The target is a tetratricopeptide repeat protein from Streptomyces, or possibly one domain of it. The site is a largely helical surface where aromatic side chains lie among charged ones.

Target sequence: VATDRARLLGPNHPNTLNSRHNHATWVGRAGDPATARNLPTNFATARDLFADLATDRARVLGPDHPDTLNSRHSHAYWVGRAGDPATARNLLTNLVPDRARVLGPDHEDTLRSRHNQALWAGKAGDTAAARDLFTDLVPDLTRVLGPDHGGTLSSRWQLEYWASRAEEEAHGASPRRTAFPTRRD

Starting binder, a 71-residue miniprotein: MEELEEIIKELEDYPEVAKKLKKVKKALEKNPEKFDEDEEYIIDFIEMESDGDEELEEKLKKFLEAMRKAR

Structure prediction before any mutation:
């Protein structure tokens, strides 16, 4: 195990920290469904790399530095991709107020953290929270990024999905027969 | 971008998905430099749409890969 202290202190130059960010992103994306191999260990590796980076950036640059906040966002994203949506949701619930305070409530990064907060809430099983969070977010994204921006489009489609899921769960004890595993749509 | 259009044409059995992917392709063409920042959004959409449908999942994986190449 290489000493993180030597990497942090000796190569604590901003370029070294940025290189770690890019490397961790690449590792996580290599595990994405679109790669030749879907490697869940790559998600966990990216998660751990961003956890370390967030800690180191907080020490070197301060806890409110935008790069520190970026590492916290990426850490939460890869926690969720590694299969822990409840923890990802909690991390983003703590991060969103910090990004809103430091960067502003309408900053693109703040809005991106709000999107992921809503997503991981839904994947953690709280579909009503996901619906409510996306309901609040979509107008803000539309105003800030425009109606045709990829983030606005995705968030609008996520709202449709989670609203439909929340409706189904409100009627999940409904007399509609089993939508058990053969039912899709 | 030509690869993206070909994949969308292969989605004739999924017309609502094809419609949404045409909008994604248009957004990529309009602001290509922003698309790296937006990749998380698009992956999330793809995973939502293909849930439980292996044929659609395969086609959407091809779309994501082509999107990455197009940048």
């Amino acid at each position: 195990v290489a000493t993180d202290r030597a990497r942090l202190l000796g190569p604590n130059h901003p370029n070294t920290l940025n290189s770690r960010h890019n490397h961790a992103t690449w590792v996580g994306r290599a595990g994405d469904p679109a790669t030749a191999r879907n490697l869940p260990t790559n998600f966990a590796t990216a998660r751990d790399l961003f956890a370390d980076l967030a800690t180191d950036r907080a020490r070197v640059l301060g806890p409110d530095h935008p790069d520190t906040l970026n590492s916290r966002h990426s850490h939460a994203y890869w926690v969720g991709r590694a299969g822990d949506p409840a923890t990802a949701r909690n991390l983003l619930t703590n991060l969103v107020p910090d990004r809103a305070r430091v960067l502003g409530p309408d900053h693109e990064d703040t809005l991106r953290s709000r999107h992921n907060q809503a997503l991981w809430a839904g994947k953690a099983g709280d579909t009503a929270a996901a619906r409510d969070l996306f309901t609040d977010l979509v107008p803000d994204l539309t105003r800030v990024l425009g109606p045709d921006h990829g983030g606005t489009l995705s968030s609008r489609w996520q709202l449709e999905y989670w609203a439909s899921r929340a409706e189904e769960e409100a009627h999940g004890a409904s007399p509609r027969r089993t939508a058990f595993p053969t039912r899709r749509d | 971008m030509e690869e993206l259009e070909e994949i969308i044409k292969e989605l004739e059995d999924y017309p609502e998905v094809a419609k949404k992917l045409k909008k994604v392709k248009k957004a990529l063409e309009k602001n290509p430099e922003k698309f790296d920042e937006d990749e998380e959004y698009i992956i999330d959409f793809i995973e939502m749409e293909s849930d439980g449908d292996e044929e659609l999942e395969e086609k959407l994986k091809k779309f994501l890969e082509a999107m990455r190449k197009a940048r």

At the outset, the binder's third helix supplies most of the interface, reaching the target's Trp157, Tyr161, Arg81 and Lys123, while its second helix also leans on Trp157. Every structure and effect described here is computed, and no binding was measured. Each variant is made from the best design so far, the incumbent, and compared with it.

## Position 37

What does E37A do to the starting design? Computed binding stays about level. The binder's Glu37 sits near the target's Glu108, a like charge, whereas alanine only grazes the target's Arg112. Removing that possible repulsion is apparently not enough, and the incumbent stays.

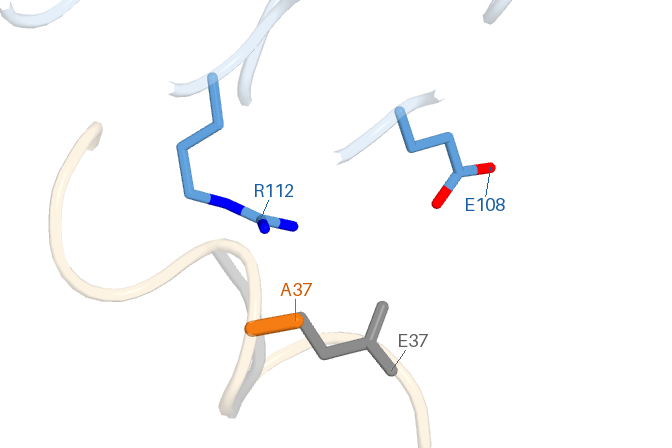
E37A beside the target's Glu108 and Arg112, with the old side chain gray, the new one orange and target residues blue. Dashes in these pictures mark polar contacts in a single prediction; the text counts only contacts that most of the models share.

## Position 52

How does G52E fare in a binder loop? It is predicted to be harmless, but is not kept. Neither glycine nor glutamate holds a lasting contact with the target, and a new contact between binder Val17 and target Phe180 brings no evident benefit.

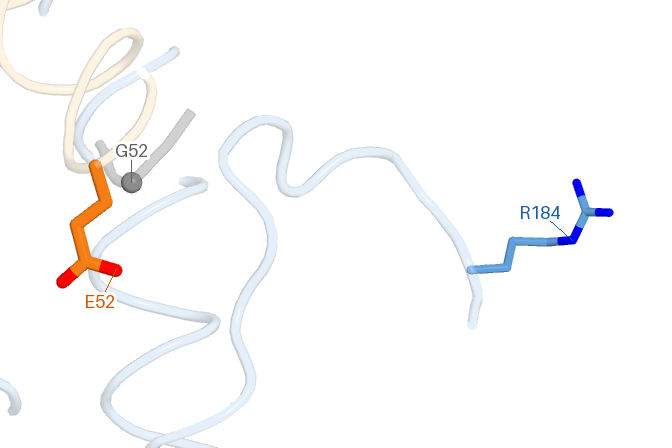
G52E, shown with the target's Arg184.

## Position 48

What follows from M48F in the third helix? This substitution is expected to reduce affinity and is dropped. Methionine lies against the target's Trp157, Gln158 and Tyr161; phenylalanine keeps the latter two but trades Trp157 for Trp162. A flexible chain probably fits among these rings better than a rigid one.

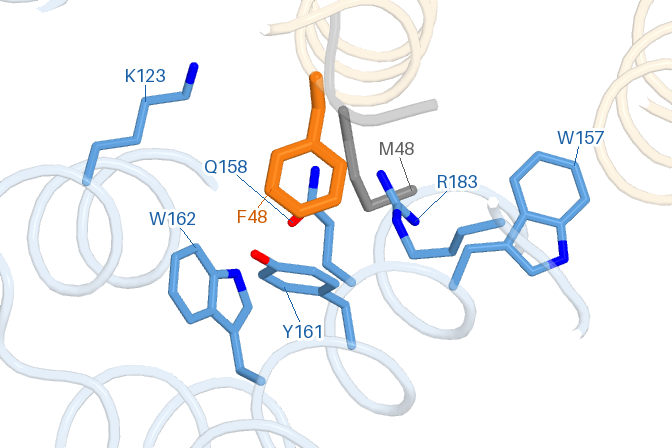
M48F among the target's Trp157, Gln158, Tyr161 and Trp162.

## Positions 37 and 44

And E37W/D44N, in the same helix? Computed binding goes up, and this variant becomes the incumbent. Trp37 removes the charge near the target's Glu108 but finds no stable partner. Asn44 keeps aspartate's contacts with the target's His115 and Leu119, loses a backbone hydrogen bond to Gln158 and gains a hydrogen bond to Asn116. An amide can donate as well as accept, which may suit these neighbors, but neither substitution can be credited alone.

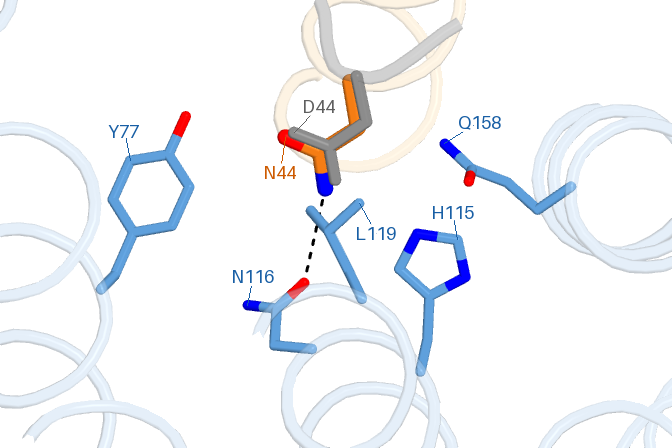
D44N with the target's His115, Asn116, Leu119 and Gln158.

## Position 45

What happens with F45M? The predicted effect is strongly negative, so Phe45 stays. Both side chains touch the target's Trp157, but with methionine the binder repositions. Its Lys23 and Val24 leave Trp157, while its Glu16 and Lys20 reach the target's Pro181 and Phe180, respectively. An aromatic ring at 45 may be what seats the helix.

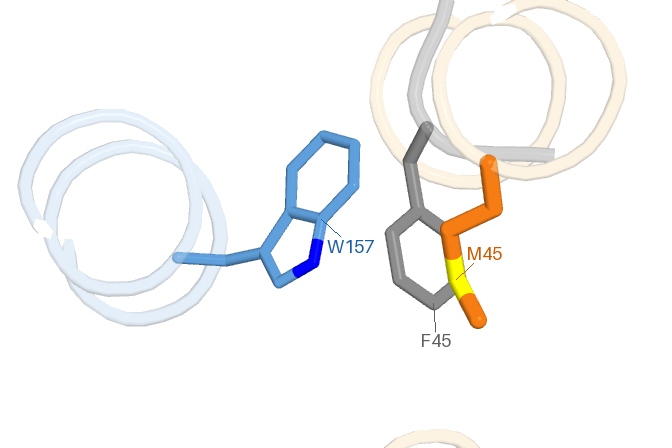
F45M at the target's Trp157, with the old binder laid onto the new pose.

## Positions 12 and 20

How does E12D/K20A compare? It is expected to reduce affinity sharply and is discarded. The binder's loop residue Glu12 has no regular partner, while its Lys20 rests on the target's Trp157. Losing that long side chain is a plausible cause, but the variant cannot be placed reliably, and the two substitutions are not separated.

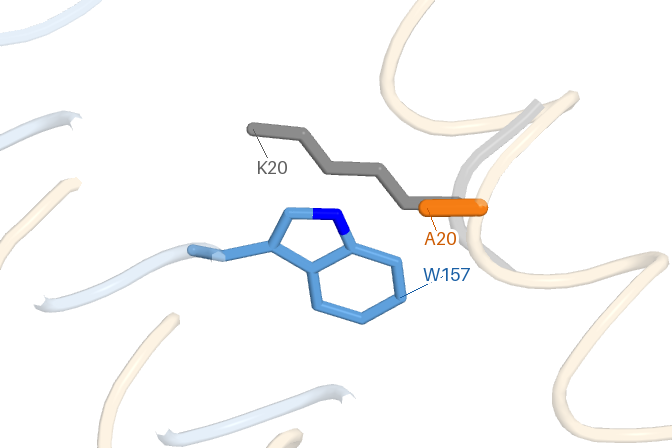
K20A near the target's Trp157, with the variant laid onto the earlier design's pose.

## Position 34

What comes of K34S, in the loop before the third helix? Computed binding goes up greatly, making this the incumbent. Lys34 has no persistent contact by this stage, whereas serine nestles against the target's His149, as does binder Asn31. The binder settles differently: its Trp37 hydrogen-bonds to target Glu108, and its second helix gives up Trp157, with Lys20 moving to target Phe180. The smaller side chain may let the loop approach more closely.

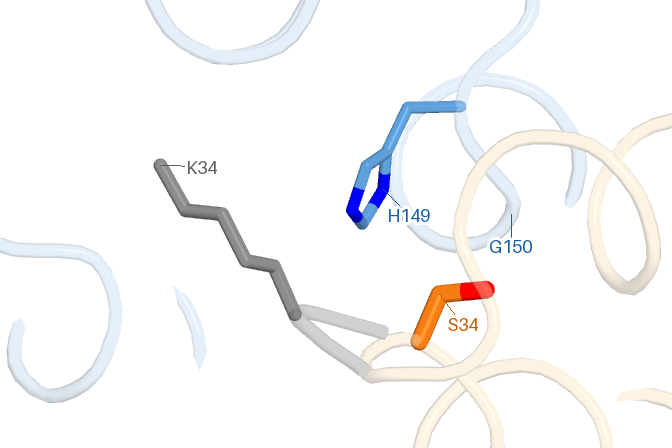
K34S by the target's His149 and Gly150, with the old binder laid onto the new pose.

## Positions 45 and 47

Where does F45Y/E47R lead? The pair is predicted to be very harmful and is not kept. Tyr45 retains the target's Trp157 and adds Tyr161. Glu47, however, forms salt bridges with the target's Arg81 and Lys123, and arginine loses both. A positive charge facing that basic pair is the likelier culprit, though this variant alone cannot show it.

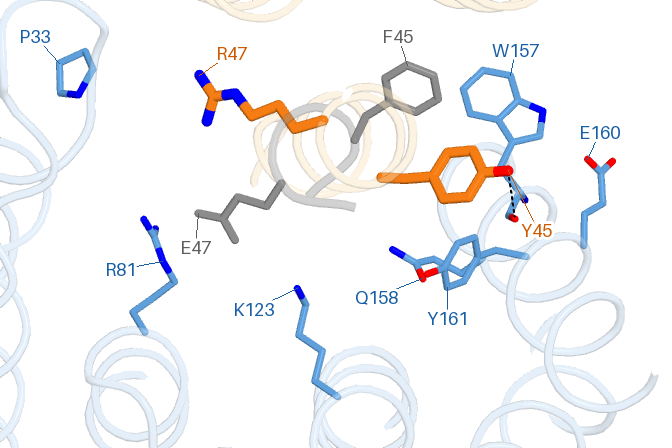
F45Y/E47R with the target's Arg81, Lys123, Trp157 and Tyr161.

## Position 36

What about D36L, early in the third helix? Computed binding goes down, and Asp36 stays. Aspartate makes a salt bridge with the target's Arg29 and a backbone hydrogen bond to Arg112; leucine engages His149 instead. The binder moves, and its residues 12 to 14 lose hydrogen bonds to Arg183 and Arg184 in the target's tail. The acid probably helps anchor the arrangement.

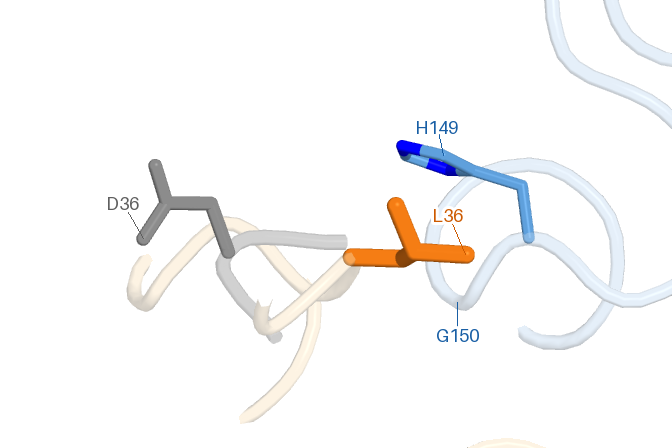
D36L near the target's His149 and Gly150, with the old binder laid onto the new pose.

## Positions 15 and 47

What is the effect of P15V/E47Q? It is expected to reduce affinity, so the incumbent stands. In the binder's second helix, valine loses proline's contact with the target's Arg184, and neighboring tail contacts go too. Gln47 hydrogen-bonds to the target's Lys123 but, being neutral, replaces neither salt bridge. Either loss could matter.

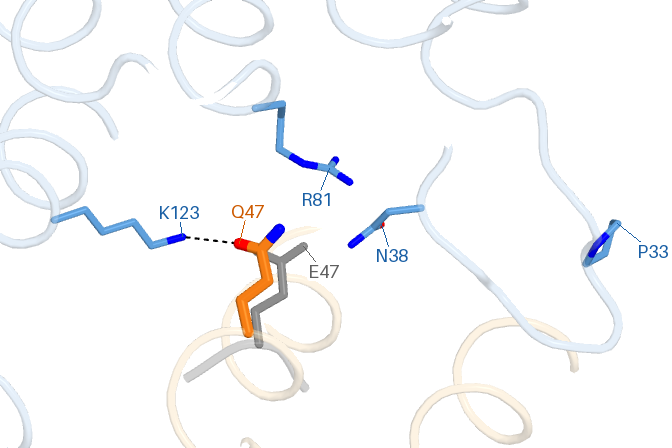
E47Q facing the target's Arg81 and Lys123.

## Position 45 again

What does F45Y do by itself? It is predicted to be harmless, without displacing the incumbent. Tyrosine meets the target's Trp157 as phenylalanine does, consistent with a need for a ring here. The large loss with F45Y/E47R therefore points to Arg47, alone or in combination.

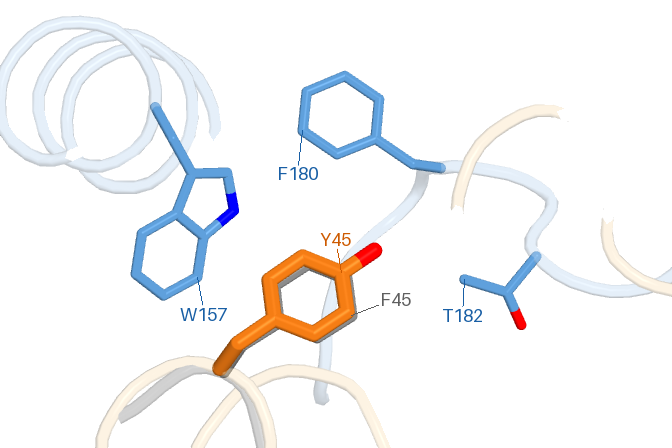
F45Y with the target's Trp157, Phe180 and Thr182.

## Positions 61 and 65

In the fourth helix, how does K61M/E65R fare? The predicted effect is negative, and neither substitution is kept. Lys61 rests against the target's Pro33, while methionine lies against Asp32, an acid whose charge it cannot complement. Arg65, like the glutamate before it, only brushes this target loop. The binder also shifts and loses tail contacts, leaving the cause uncertain.

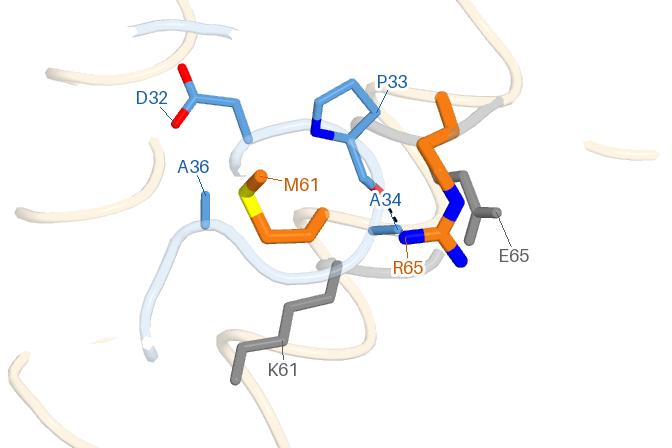
K61M/E65R beside the target's Asp32, Pro33 and Ala34.

## Position 38

Back in the third helix, what does D38L bring? It is expected to enhance affinity and becomes the incumbent. Aspartate scarcely reaches the target's Gly150, whereas leucine sits against it, joined by binder Trp37. Glycine leaves an open surface that a nonpolar side chain can plausibly cover at less cost than a charged one. Elsewhere, binder Lys20 gains a salt bridge with target Glu160.

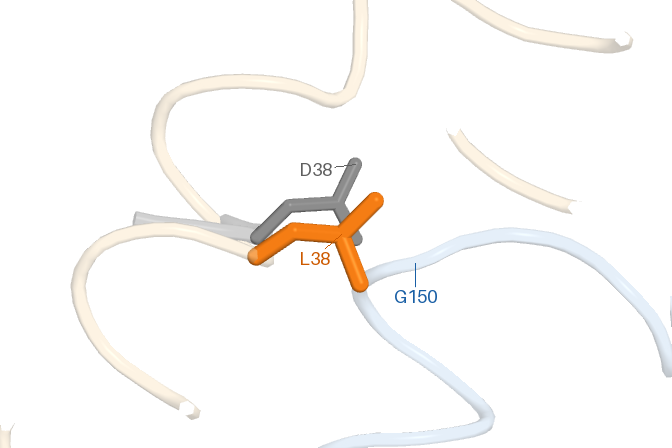
D38L at the target's Gly150.

## Position 20

Does K20R change the picture? Computed binding is essentially unchanged, and lysine stays. Both residues lie along the target's Trp157 and Phe180 and form a salt bridge with Glu160. A long, positively charged side chain seems to serve in either form.

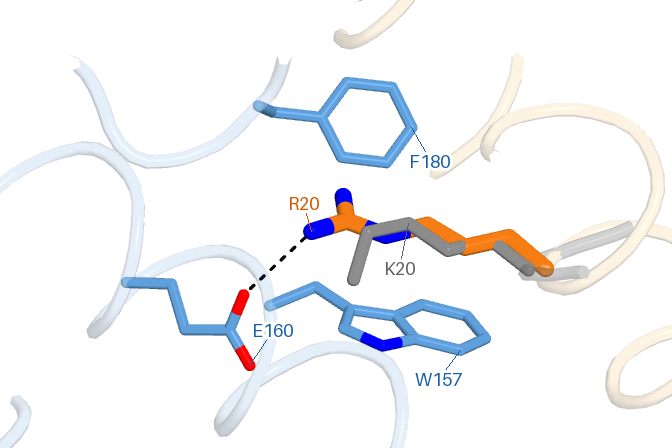
K20R with the target's Trp157, Glu160 and Phe180.

## Position 65

What results from E65N? The predicted effect is neutral, and the incumbent remains. Glutamate touches the target's Ala34, which the shorter asparagine only skims, so this contact probably contributes little.

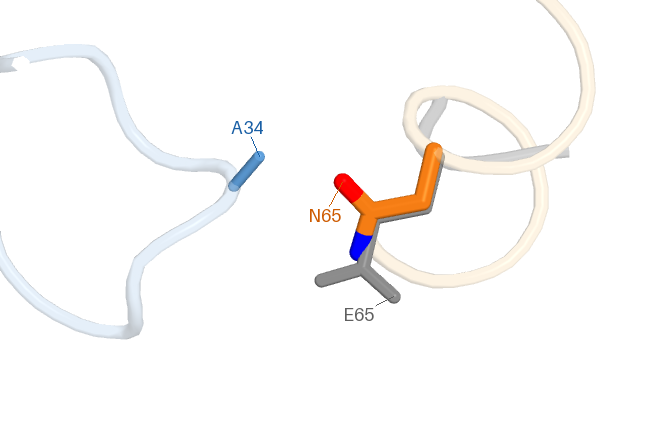
E65N next to the target's Ala34.

## Positions 15 and 65

How do the substitutions in P15V/E65R behave together? They are predicted to be harmless, though they are not carried forward. Val15 again loses the target's Arg184, while Arg65 keeps the contact with Ala34. This suggests that E47Q and K61M drove the earlier losses, with the caution that the incumbent has since changed.

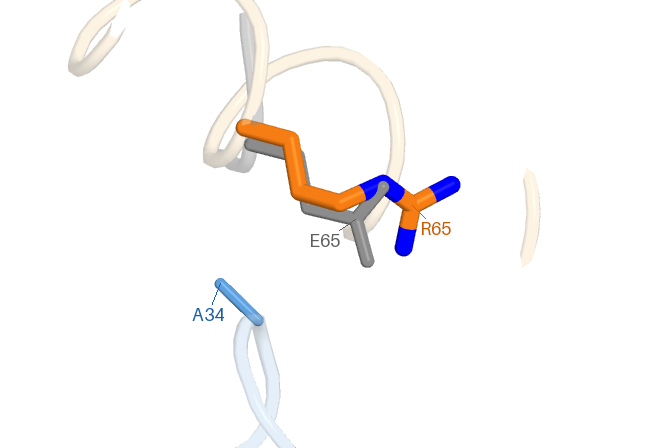
E65R next to the target's Ala34.

## What the target wants

The best design overall carries K34S/E37W/D38L/D44N. Its predicted binding is far better than that of the start, and its interface is modelled with confidence.

Final sequence: MEELEEIIKELEDYPEVAKKLKKVKKALEKNPESFDWLEEYIINFIEMESDGDEELEEKLKKFLEAMRKAR

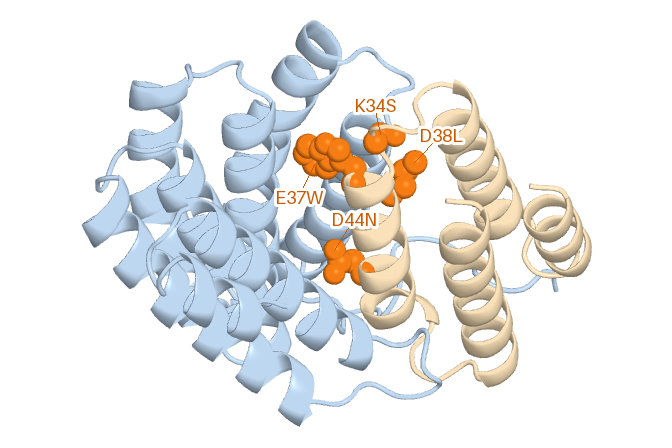
The final complex, with the target pale blue, the binder pale orange and side chains that differ from the start as orange spheres.

The predictions favor an interface carried by the binder's third helix. Around the target's Trp157, they prefer an aromatic ring at binder position 45 and flexible methionine at 48, supported from the second helix by lysine or arginine at 20. They favor acids at binder positions 47, facing the target's Arg81 and Lys123, and 36, facing Arg29.

Near the target's His149 and Gly150, the binder does best with a small serine at 34 and a nonpolar leucine at 38. Its Trp37, which ends up among the target's Arg112, His115, Leu141 and Gly150, is favored together with Asn44, although their separate contributions are unknown.

Binder positions 52 and 65, and probably 15, look tolerant. The changes to avoid are methionine at 45, phenylalanine at 48 and leucine at 36, and, on evidence from paired substitutions, removing or reversing the charge at 47, alanine at 20 and methionine at 61.